The target was an ASCH domain-containing protein from Actinomycetes.

Target sequence: MWPRIGALRTLALGTPGELRATLNTLVLAGVKTATAGRLAEYAEEGEELEQVGERLVLVDDNDALAGVVEITGVEVVRFGDVPWEFARAEGEGDRSIEEWRAGHSAYWARLGTPVDDDTPIVCLRLRLVSGGEGGVASGDLGT

Starting nanobody sequence: DVQLVESGGGLVQPGGSLRLSCAASESISSTVIMAWYRQGPGEQRELVAVIFGDGSTSYADSVKGRFTISRDNAKNMVYLLMSNLRPEDTAVYYCNRVQKGPWGQGTQVTVSS

Predicted structure:
């Protein structure tokens, strides 16, 4: 099961380190409004799909709150059928659906969980609800 | 709330075949994605097979070429035809809508000589 902060599931993007920090920055900037995961991982973790309106806690490498997002869309599609519009919403700099597929295929292969065109993918849409608590509470923020 | 009841499990020798059935308590839209899962003793639940609304399918690598998922929407049924069974296929098998719980009790498949 994925960790909770209070009643909310956490969202840990990418792998720890520079990738996670970059992806979190994109979410906090409003550039990344989508994320993709393997449906098989939900079974392995004993988790149901997210629901529209559900809030998640975006976390850093210390499992600390980096922000809160709200799910605005949930779809399950084959990897080969992920549309370009979704890949653009991920905001990760891909220039085509082919580039998105190559990058994500390589990513999952490196994790030991390779995918092919038929692999079911959970496509989440999301929006930032609030930045990290420290970013608001300290009063020294650029936000 | 749709209830899903799995059946058709049993004891079978290696190389044998079984057909699992999943009965739904009410009509399921043909656009709803359905899946079979399995869980062995002390193991995590594994996604085994998926059937999409357009009838296309996906399988875990461990079962490709041996298992077939299908559906009969008129009868509110989902099936898993399992062929060339092996000891590692031993598990409790569950069907589910990928979008919602709850889970049924499942049906036990035991592959042993």
């Amino acid at each position: 099961m994925w960790p909770r902060i209070g009643a909310l599931r956490t969202l840990a993007l990418g792998t720890p380190g520079e990738l996670r920090a970059t992806l979190n920055t994109l979410v906090l900037a409003g550039v990344k409004t989508a994320t993709a995961g393997r449906l098989a991982e939900y079974a392995e973790e004993g988790e149901e799909l997210e629901q529209v309106g559900e809030r998640l806690v975006l976390v850093d490498d210390n499992d600390a709150l980096a922000g809160v997002v709200e799910i605005t869309g949930v779809e399950v599609v084959r990897f080969g059928d992920v549309p370009w519009e979704f890949a653009r919403a991920e905001g990760e700099g891909d220039r085509s659906i082919e580039e998105w597929r190559a990058g994500h295929s390589a990513y999952w292969a490196r994790l030991g969980t390779p995918v092919d065109d038929d692999t079911p993918i959970v496509c989440l849409r999301l929006r930032l609800v609030s930045g990290g608590e420290g970013g608001v509470a300290s009063g020294d923020l650029g936000t | 709330d749709v209830q899903l009841v799995e059946s058709g499990g049993g004891l079978v020798q290696p190389g044998g075949s079984l057909r699992l059935s999943c009965a739904a308590s009410e009509s399921i839209s043909s656009t709803v994605i359905m899946a079979w899962y399995r869980q062995g003793p002390g193991e995590q639940r594994e996604l085994v097979a998926v059937i999409f609304g357009d009838g296309s399918t996906s399988y875990a690598d461990s079962v490709k070429g041996r298992f077939t998922i299908s559906r009969d929407n008129a009868k509110n049924m989902v099936y898993l035809l399992m062929s060339n069974l092996r000891p590692e296929d031993t598990a409790v098998y569950y069907c589910n809508r990928v979008q919602k719980g709850p889970w049924g009790q499942g049906t036990q498949v035991t592959v042993s000589s």

All structures and binding outcomes here were predicted by computation, and none was measured.

Put simply, the first step, S58→I, made the predicted binding much weaker. In the binder's CDR2, S58 had hydrogen-bonded to the backbone of target D118 and rested against both D118 and P120. An isoleucine side chain cannot make that bond, which may have mattered, but the variant could not be placed reliably on the target.

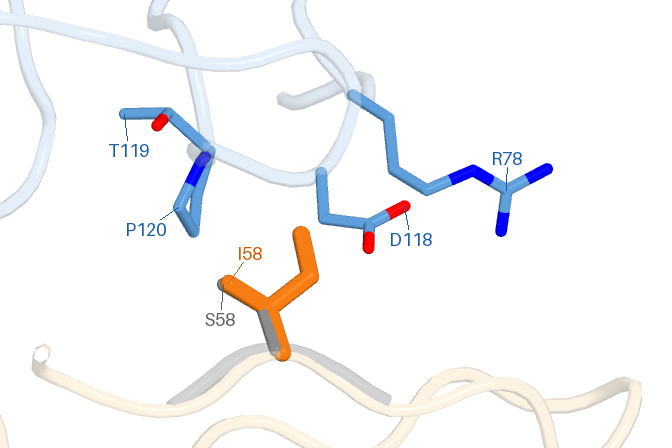
S58→I laid onto the earlier pose near target R78, D118, T119 and P120, with the old side chain gray, the new one orange and target residues blue. Each close-up shows one of several predicted models, with close polar atoms joined by dashes; the text goes by what most predictions agree on, which may be fewer bonds.

Next came S56→W + Q99→N + G101→E, and the resulting binder was predicted to be far looser than the starting design. Binder S56 had hydrogen-bonded to target R78, while in CDR3, Q99 had touched target L49 and the G101 backbone had bonded to target E48. No dependable complex emerged, and the loss could not be assigned to any one mutation.

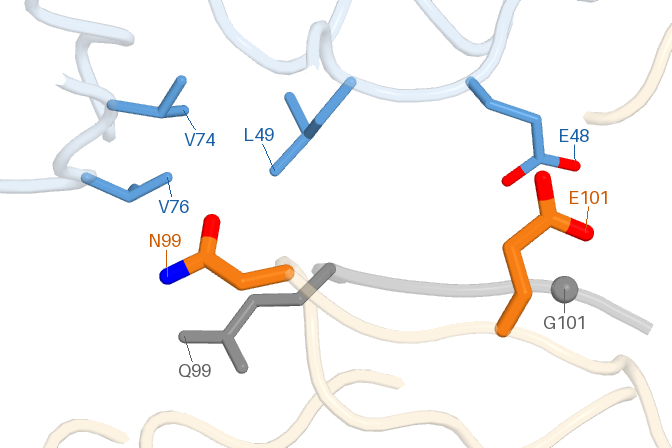
Q99→N and G101→E with target E48, L49, V74 and V76.

S56→E: a worse binder, by prediction. The glutamate lay against target R78 and replaced the serine's hydrogen bond with a salt bridge. That looked like a sensible exchange, so the contacts did not explain the loss.

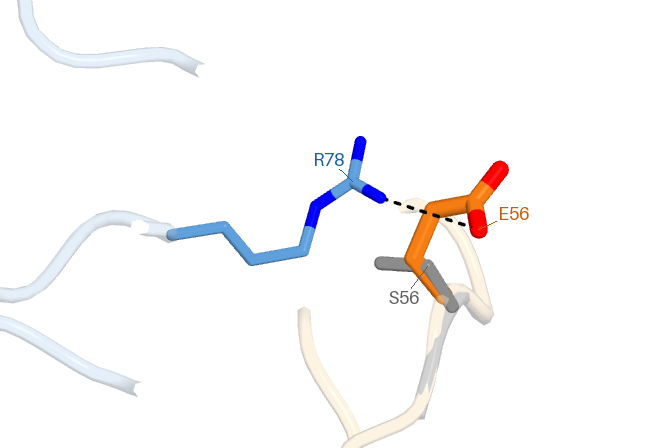
S56→E with target R78.

The binder was then changed by V98→L, and a large drop in predicted binding followed. V98 in CDR3 had leaned on target L39. Leucine kept the hydrophobic character but gave no trustworthy placement, suggesting that the length or branching of this side chain mattered.

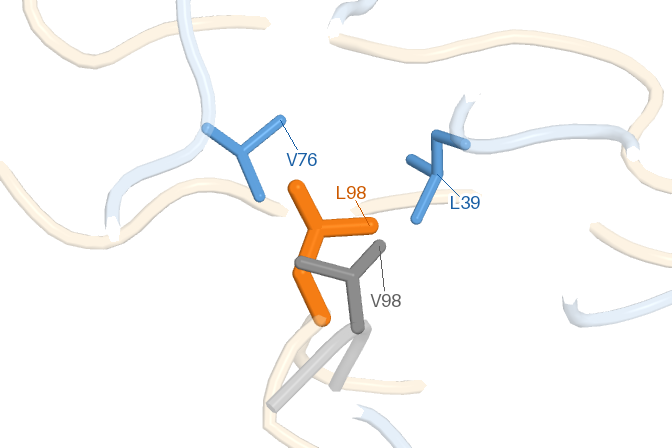
V98→L with target L39 and V76.

V32→E in the binder's CDR1: likely a better binder than the starting design, according to the model. Neither valine nor glutamate made a lasting contact with the target, so the interface offered no direct explanation. E32 was carried forward.

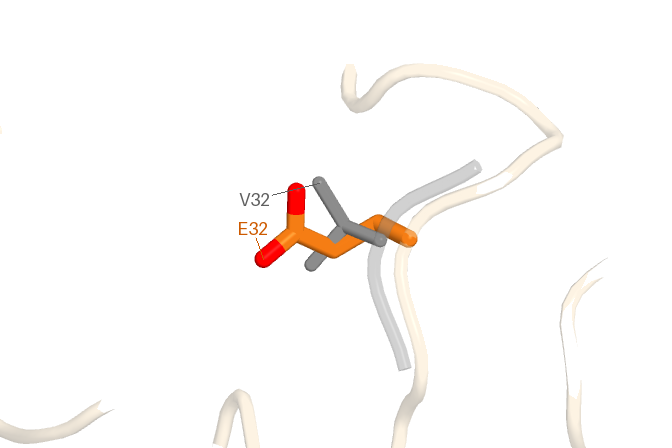
V32→E, with no target residue near enough to be drawn.

In short, S58→G was predicted to make this new binder stick much less tightly. Glycine removed the side chain that had met target D118 and P120, and the binding mode became uncertain. Lost contacts or a more flexible backbone could have been responsible.

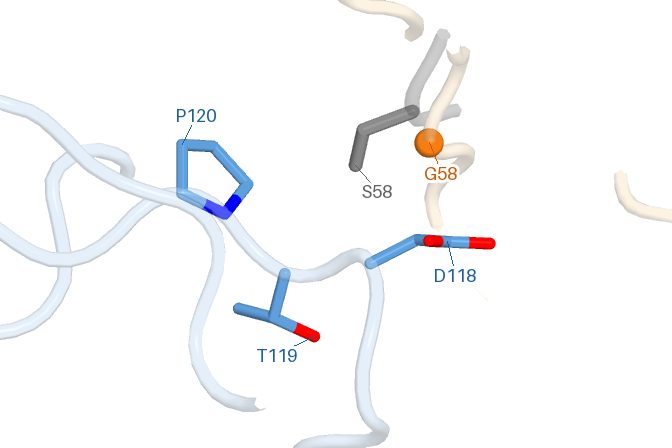
S58→G with target D118, T119 and P120.

The next step tested F52→L + D54→E + V98→A, which gave far looser predicted binding than the best design so far. Binder F52 had spread its ring across the target's strand residues V76, V77, R78 and P120, V98 had met target L39, and D54 had no regular partner. Shrinking two hydrophobic side chains plausibly cost packing, but there was no reliable complex to inspect, and the three effects could not be separated.

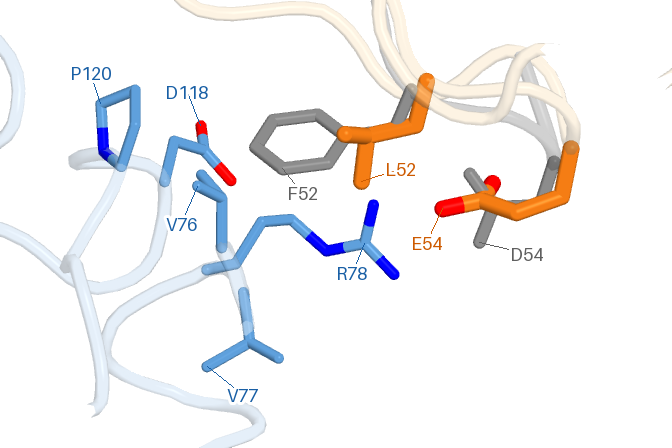
F52→L and D54→E laid onto the earlier pose, with target V76, V77, R78, D118 and P120.

D54→N: a much worse binder in the prediction. This mutation removed a negative charge from CDR2 while nearly preserving the side chain's shape. Neither residue touched the target consistently, which left the size of the effect unexplained.

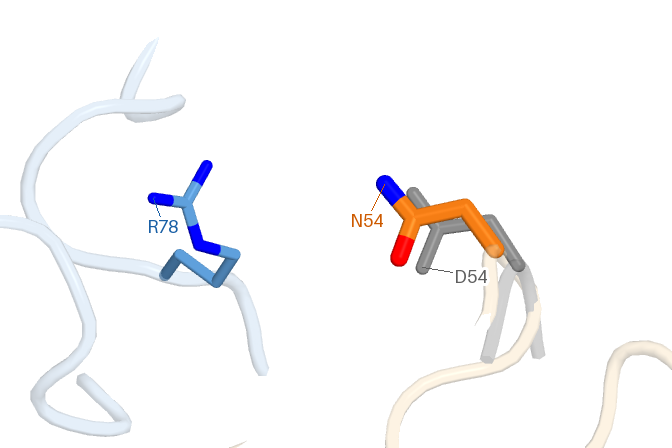
D54→N with target R78.

When the binder was changed by S56→R, computed binding was severely impaired. The serine had rested against target R78. The arginine did too and reached a salt bridge with target D81, but it put its positive charge beside R78, and binder D54 now sat close to the likewise negative D81. Those repulsions may have outweighed the new bridge in this setting.

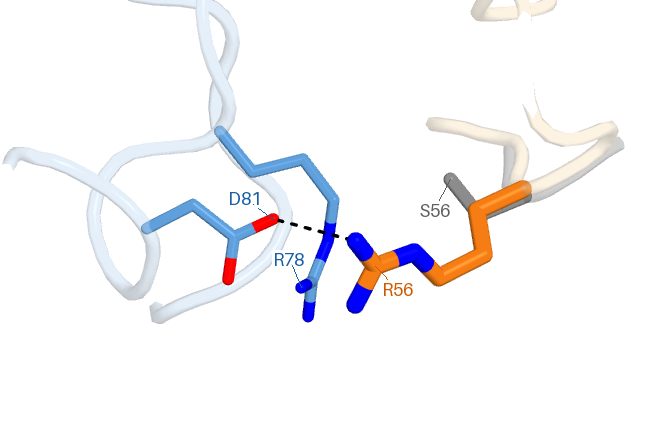
S56→R with target R78 and D81.

F52→V in the binder was expected to bind far more poorly than the best design so far. No convincing complex was found. Valine is hydrophobic, but it was probably too short to cover the surface that the ring had spanned, from target V76, V77 and R78 across to P120.

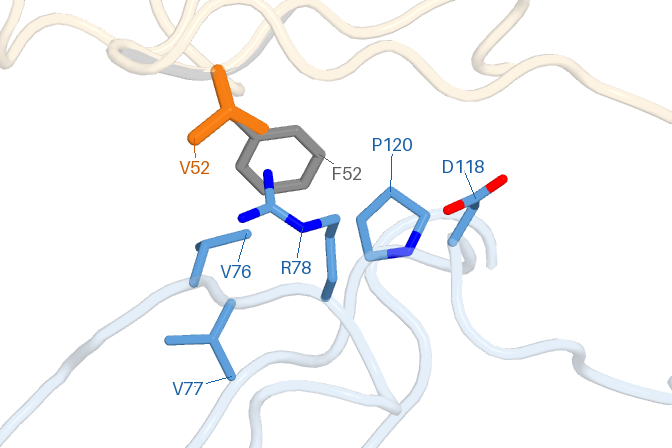
F52→V laid onto the earlier pose, with target V76, V77, R78, D118 and P120.

Put simply, S58→N made the modelled grip much weaker. Asparagine kept the serine's hydrogen bond to the target D118 backbone and its contacts with D118 and P120, but binder F52 lost touch with target V76. The larger residue may have disturbed the nearby ring even while preserving its own interactions.

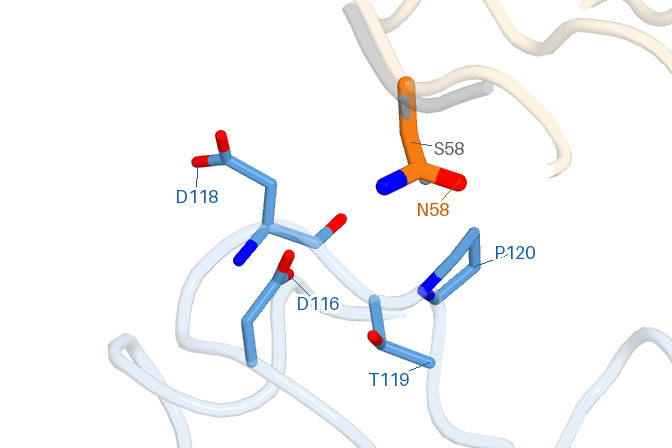
S58→N with target D116, D118, T119 and P120.

It was F52→P that came next, and the result was a far looser predicted binder than the best design so far. Its position on the target was unresolved. Proline removed the ring that had covered the target's strands and may also have distorted the CDR2 backbone.

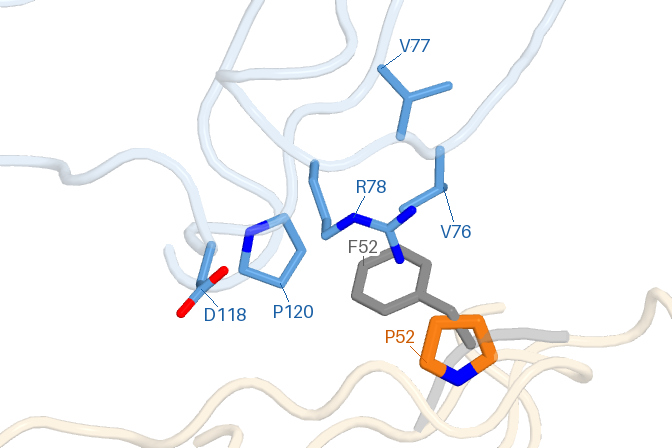
F52→P laid onto the earlier pose, with target V76, V77, R78, D118 and P120.

I33→F + S56→W + S58→V: a much worse binder, as computed. Binder I33 in CDR1 had contacted target V76, S56 had met target R78, and S58 had bonded to target D118. All three side chains grew, so crowding was a reasonable guess, though without a credible complex no single mutation could be blamed.

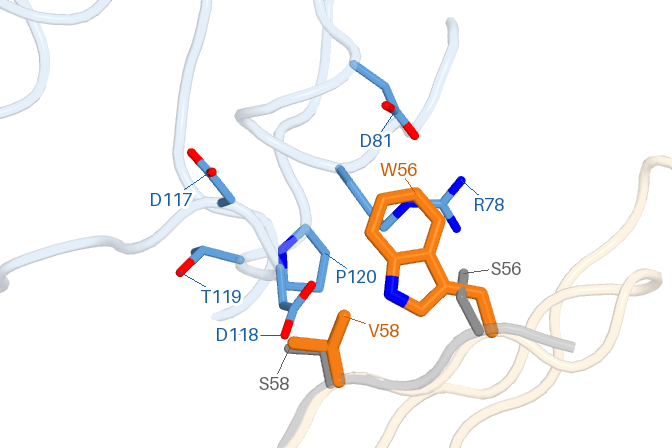
S58→V and S56→W laid onto the earlier pose, with target R78, D81, D117, D118, T119 and P120.

The binder was next changed by K100→Q, and predicted binding was enhanced. This CDR3 lysine had only grazed target E48, and the glutamine just brushed target L49. Such marginal contacts did not account for the gain. Q100 joined E32 in the best design so far.

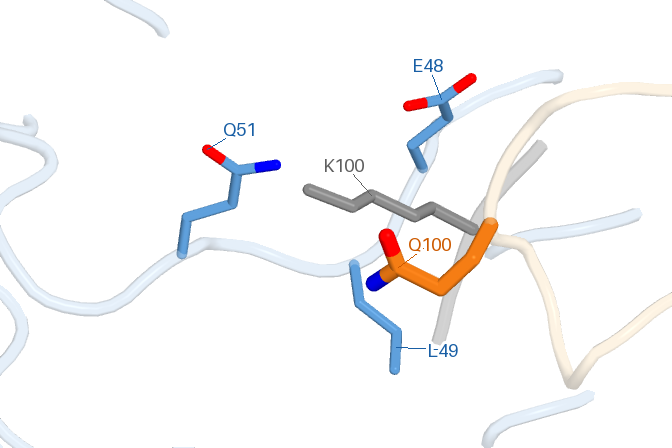
K100→Q with target E48, L49 and Q51.

S58→H in that binder: likely a poorer one, by the prediction. Histidine retained the bond to the target D118 backbone and the contacts with D118 and P120, and it added a further hydrogen bond to D118 and a contact with target T119. These richer contacts gave no clear reason for the decline.

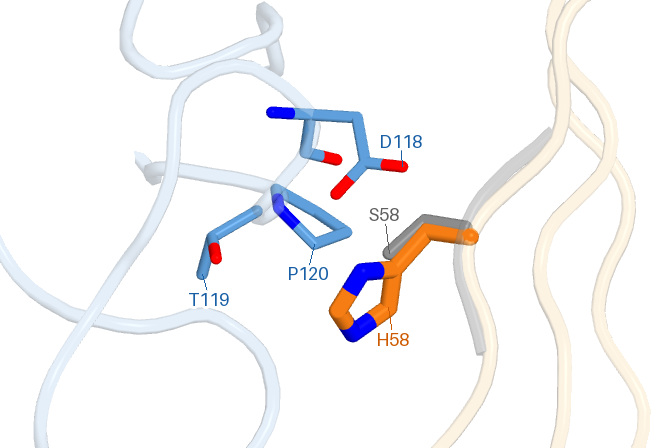
S58→H with target D118, T119 and P120.

In plain terms, F52→Y + S56→K + S58→G was predicted to make the binder stick more tightly. The ring at binder position 52 kept target R78 and P120, gave up V77, and now touched D118 and hydrogen-bonded to its backbone. Binder S58 had previously supplied such a bond, whereas G58 scarcely reached D118. The tyrosine thus seemed to take over the serine's job, perhaps using room left by glycine, which would explain why S58→G had fared badly alone. Binder K56 lay against target R78 despite their like charges, and binder D54 came near target D81, so pairings like those seen with arginine were tolerable here. All three mutations were carried forward.

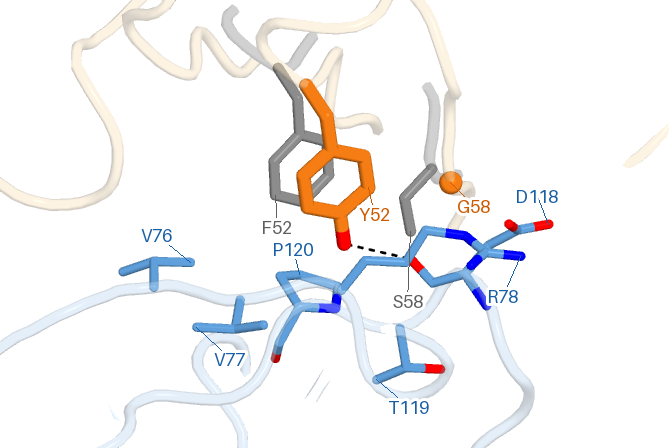
F52→Y and S58→G with target V76, V77, R78, D118, T119 and P120.

The following step evaluated V50→W + V98→F + Q99→I, and the modelled binding was far looser than that of the best design so far. Binder V50 had touched target P120, and V98 had touched target L39 and V76. Binder Q99 by now nestled against target Y42, A43 and L49, hydrogen-bonding to the E47 backbone and pairing its own backbone with that of L49. The variant had no well-defined placement. The aromatic rings may have overfilled the valine sites, and isoleucine lacked the amide for the E47 bond, but these effects were not tested separately.

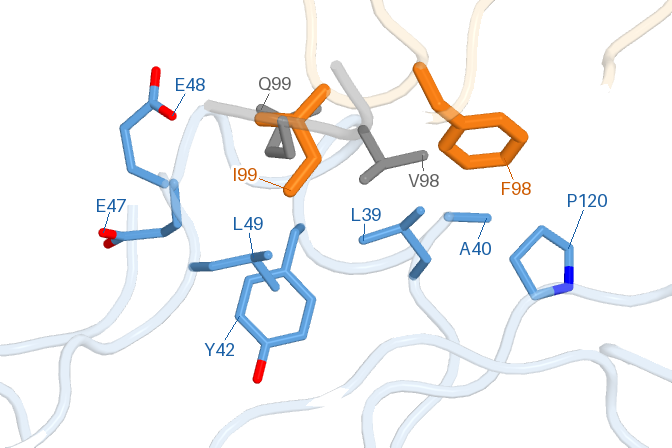
Q99→I and V98→F with target L39, A40, Y42, E47, E48, L49 and P120.

Y52→F: a much worse predicted binder. Phenylalanine settled back over target V76, V77, R78 and P120, and the contact and backbone hydrogen bond with target D118 disappeared. Because only the hydroxyl was removed, this step showed its importance to the prediction alongside binder K56 and G58, probably because no serine remained at 58 to supply the bond. Y52 stayed.

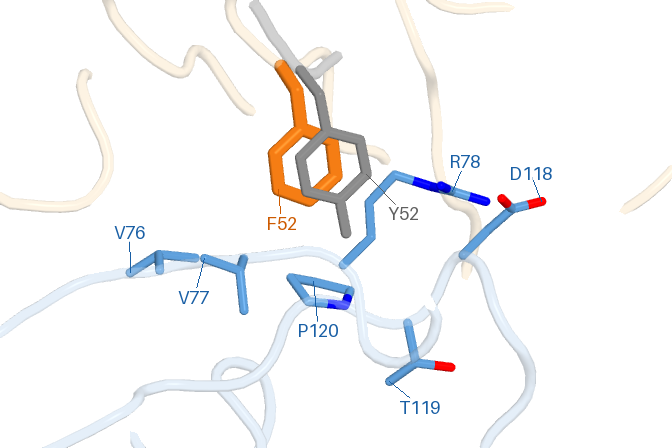
Y52→F with target V76, V77, R78, D118, T119 and P120.

The best design overall carried V32→E + F52→Y + S56→K + S58→G + K100→Q. It was predicted to bind far better than the starting nanobody, with a confidently modelled interface.

Final sequence: DVQLVESGGGLVQPGGSLRLSCAASESISSTEIMAWYRQGPGEQRELVAVIYGDGKTGYADSVKGRFTISRDNAKNMVYLLMSNLRPEDTAVYYCNRVQQGPWGQGTQVTVSS

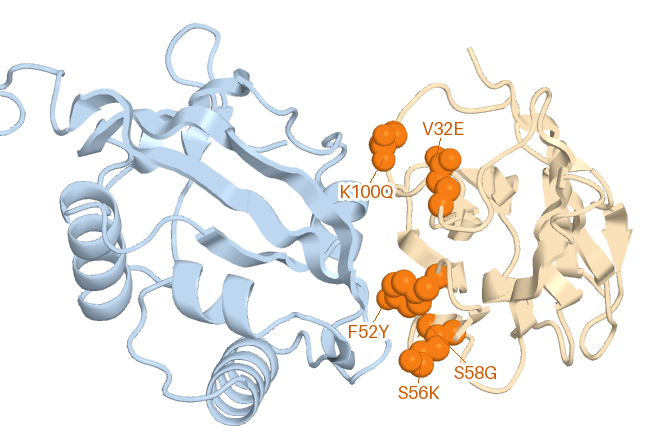
The whole final complex, with the target pale blue, the binder pale orange and the side chains that differ from the start as orange spheres.

Taken together, the predictions favored an aromatic ring at binder position 52 against target R78 and P120, along with a hydrogen bond to the target D118 backbone. Serine at 58 could provide that bond beside F52, but the best arrangement used Y52, accompanied by G58 and K56. Around it, the favored design kept modest aliphatic side chains: I33 on target V76, V50 on target P120, and V98 on target L39 and V76. Binder Q99 and G101 held the target's E47 to L49 loop through hydrogen bonds involving backbone atoms. From the binder's framework, Y37, Q44 and L47 met the target's helical residues L39, A40, A43 and E44, and binder K64 formed a salt bridge with target D116, though none of these was varied. The predictions also preferred binder E32, D54 and Q100, for reasons the contacts did not reveal.

They disfavored a nonaromatic residue at binder position 52, leucine at 98, glutamate or arginine alone at 56, every larger replacement tried for S58, and glycine at 58 without the tyrosine hydroxyl at 52. An added salt bridge or hydrogen bond was not enough to improve predicted binding, and this surface seemed to want side chains of the right size with polar groups placed to reach its backbone.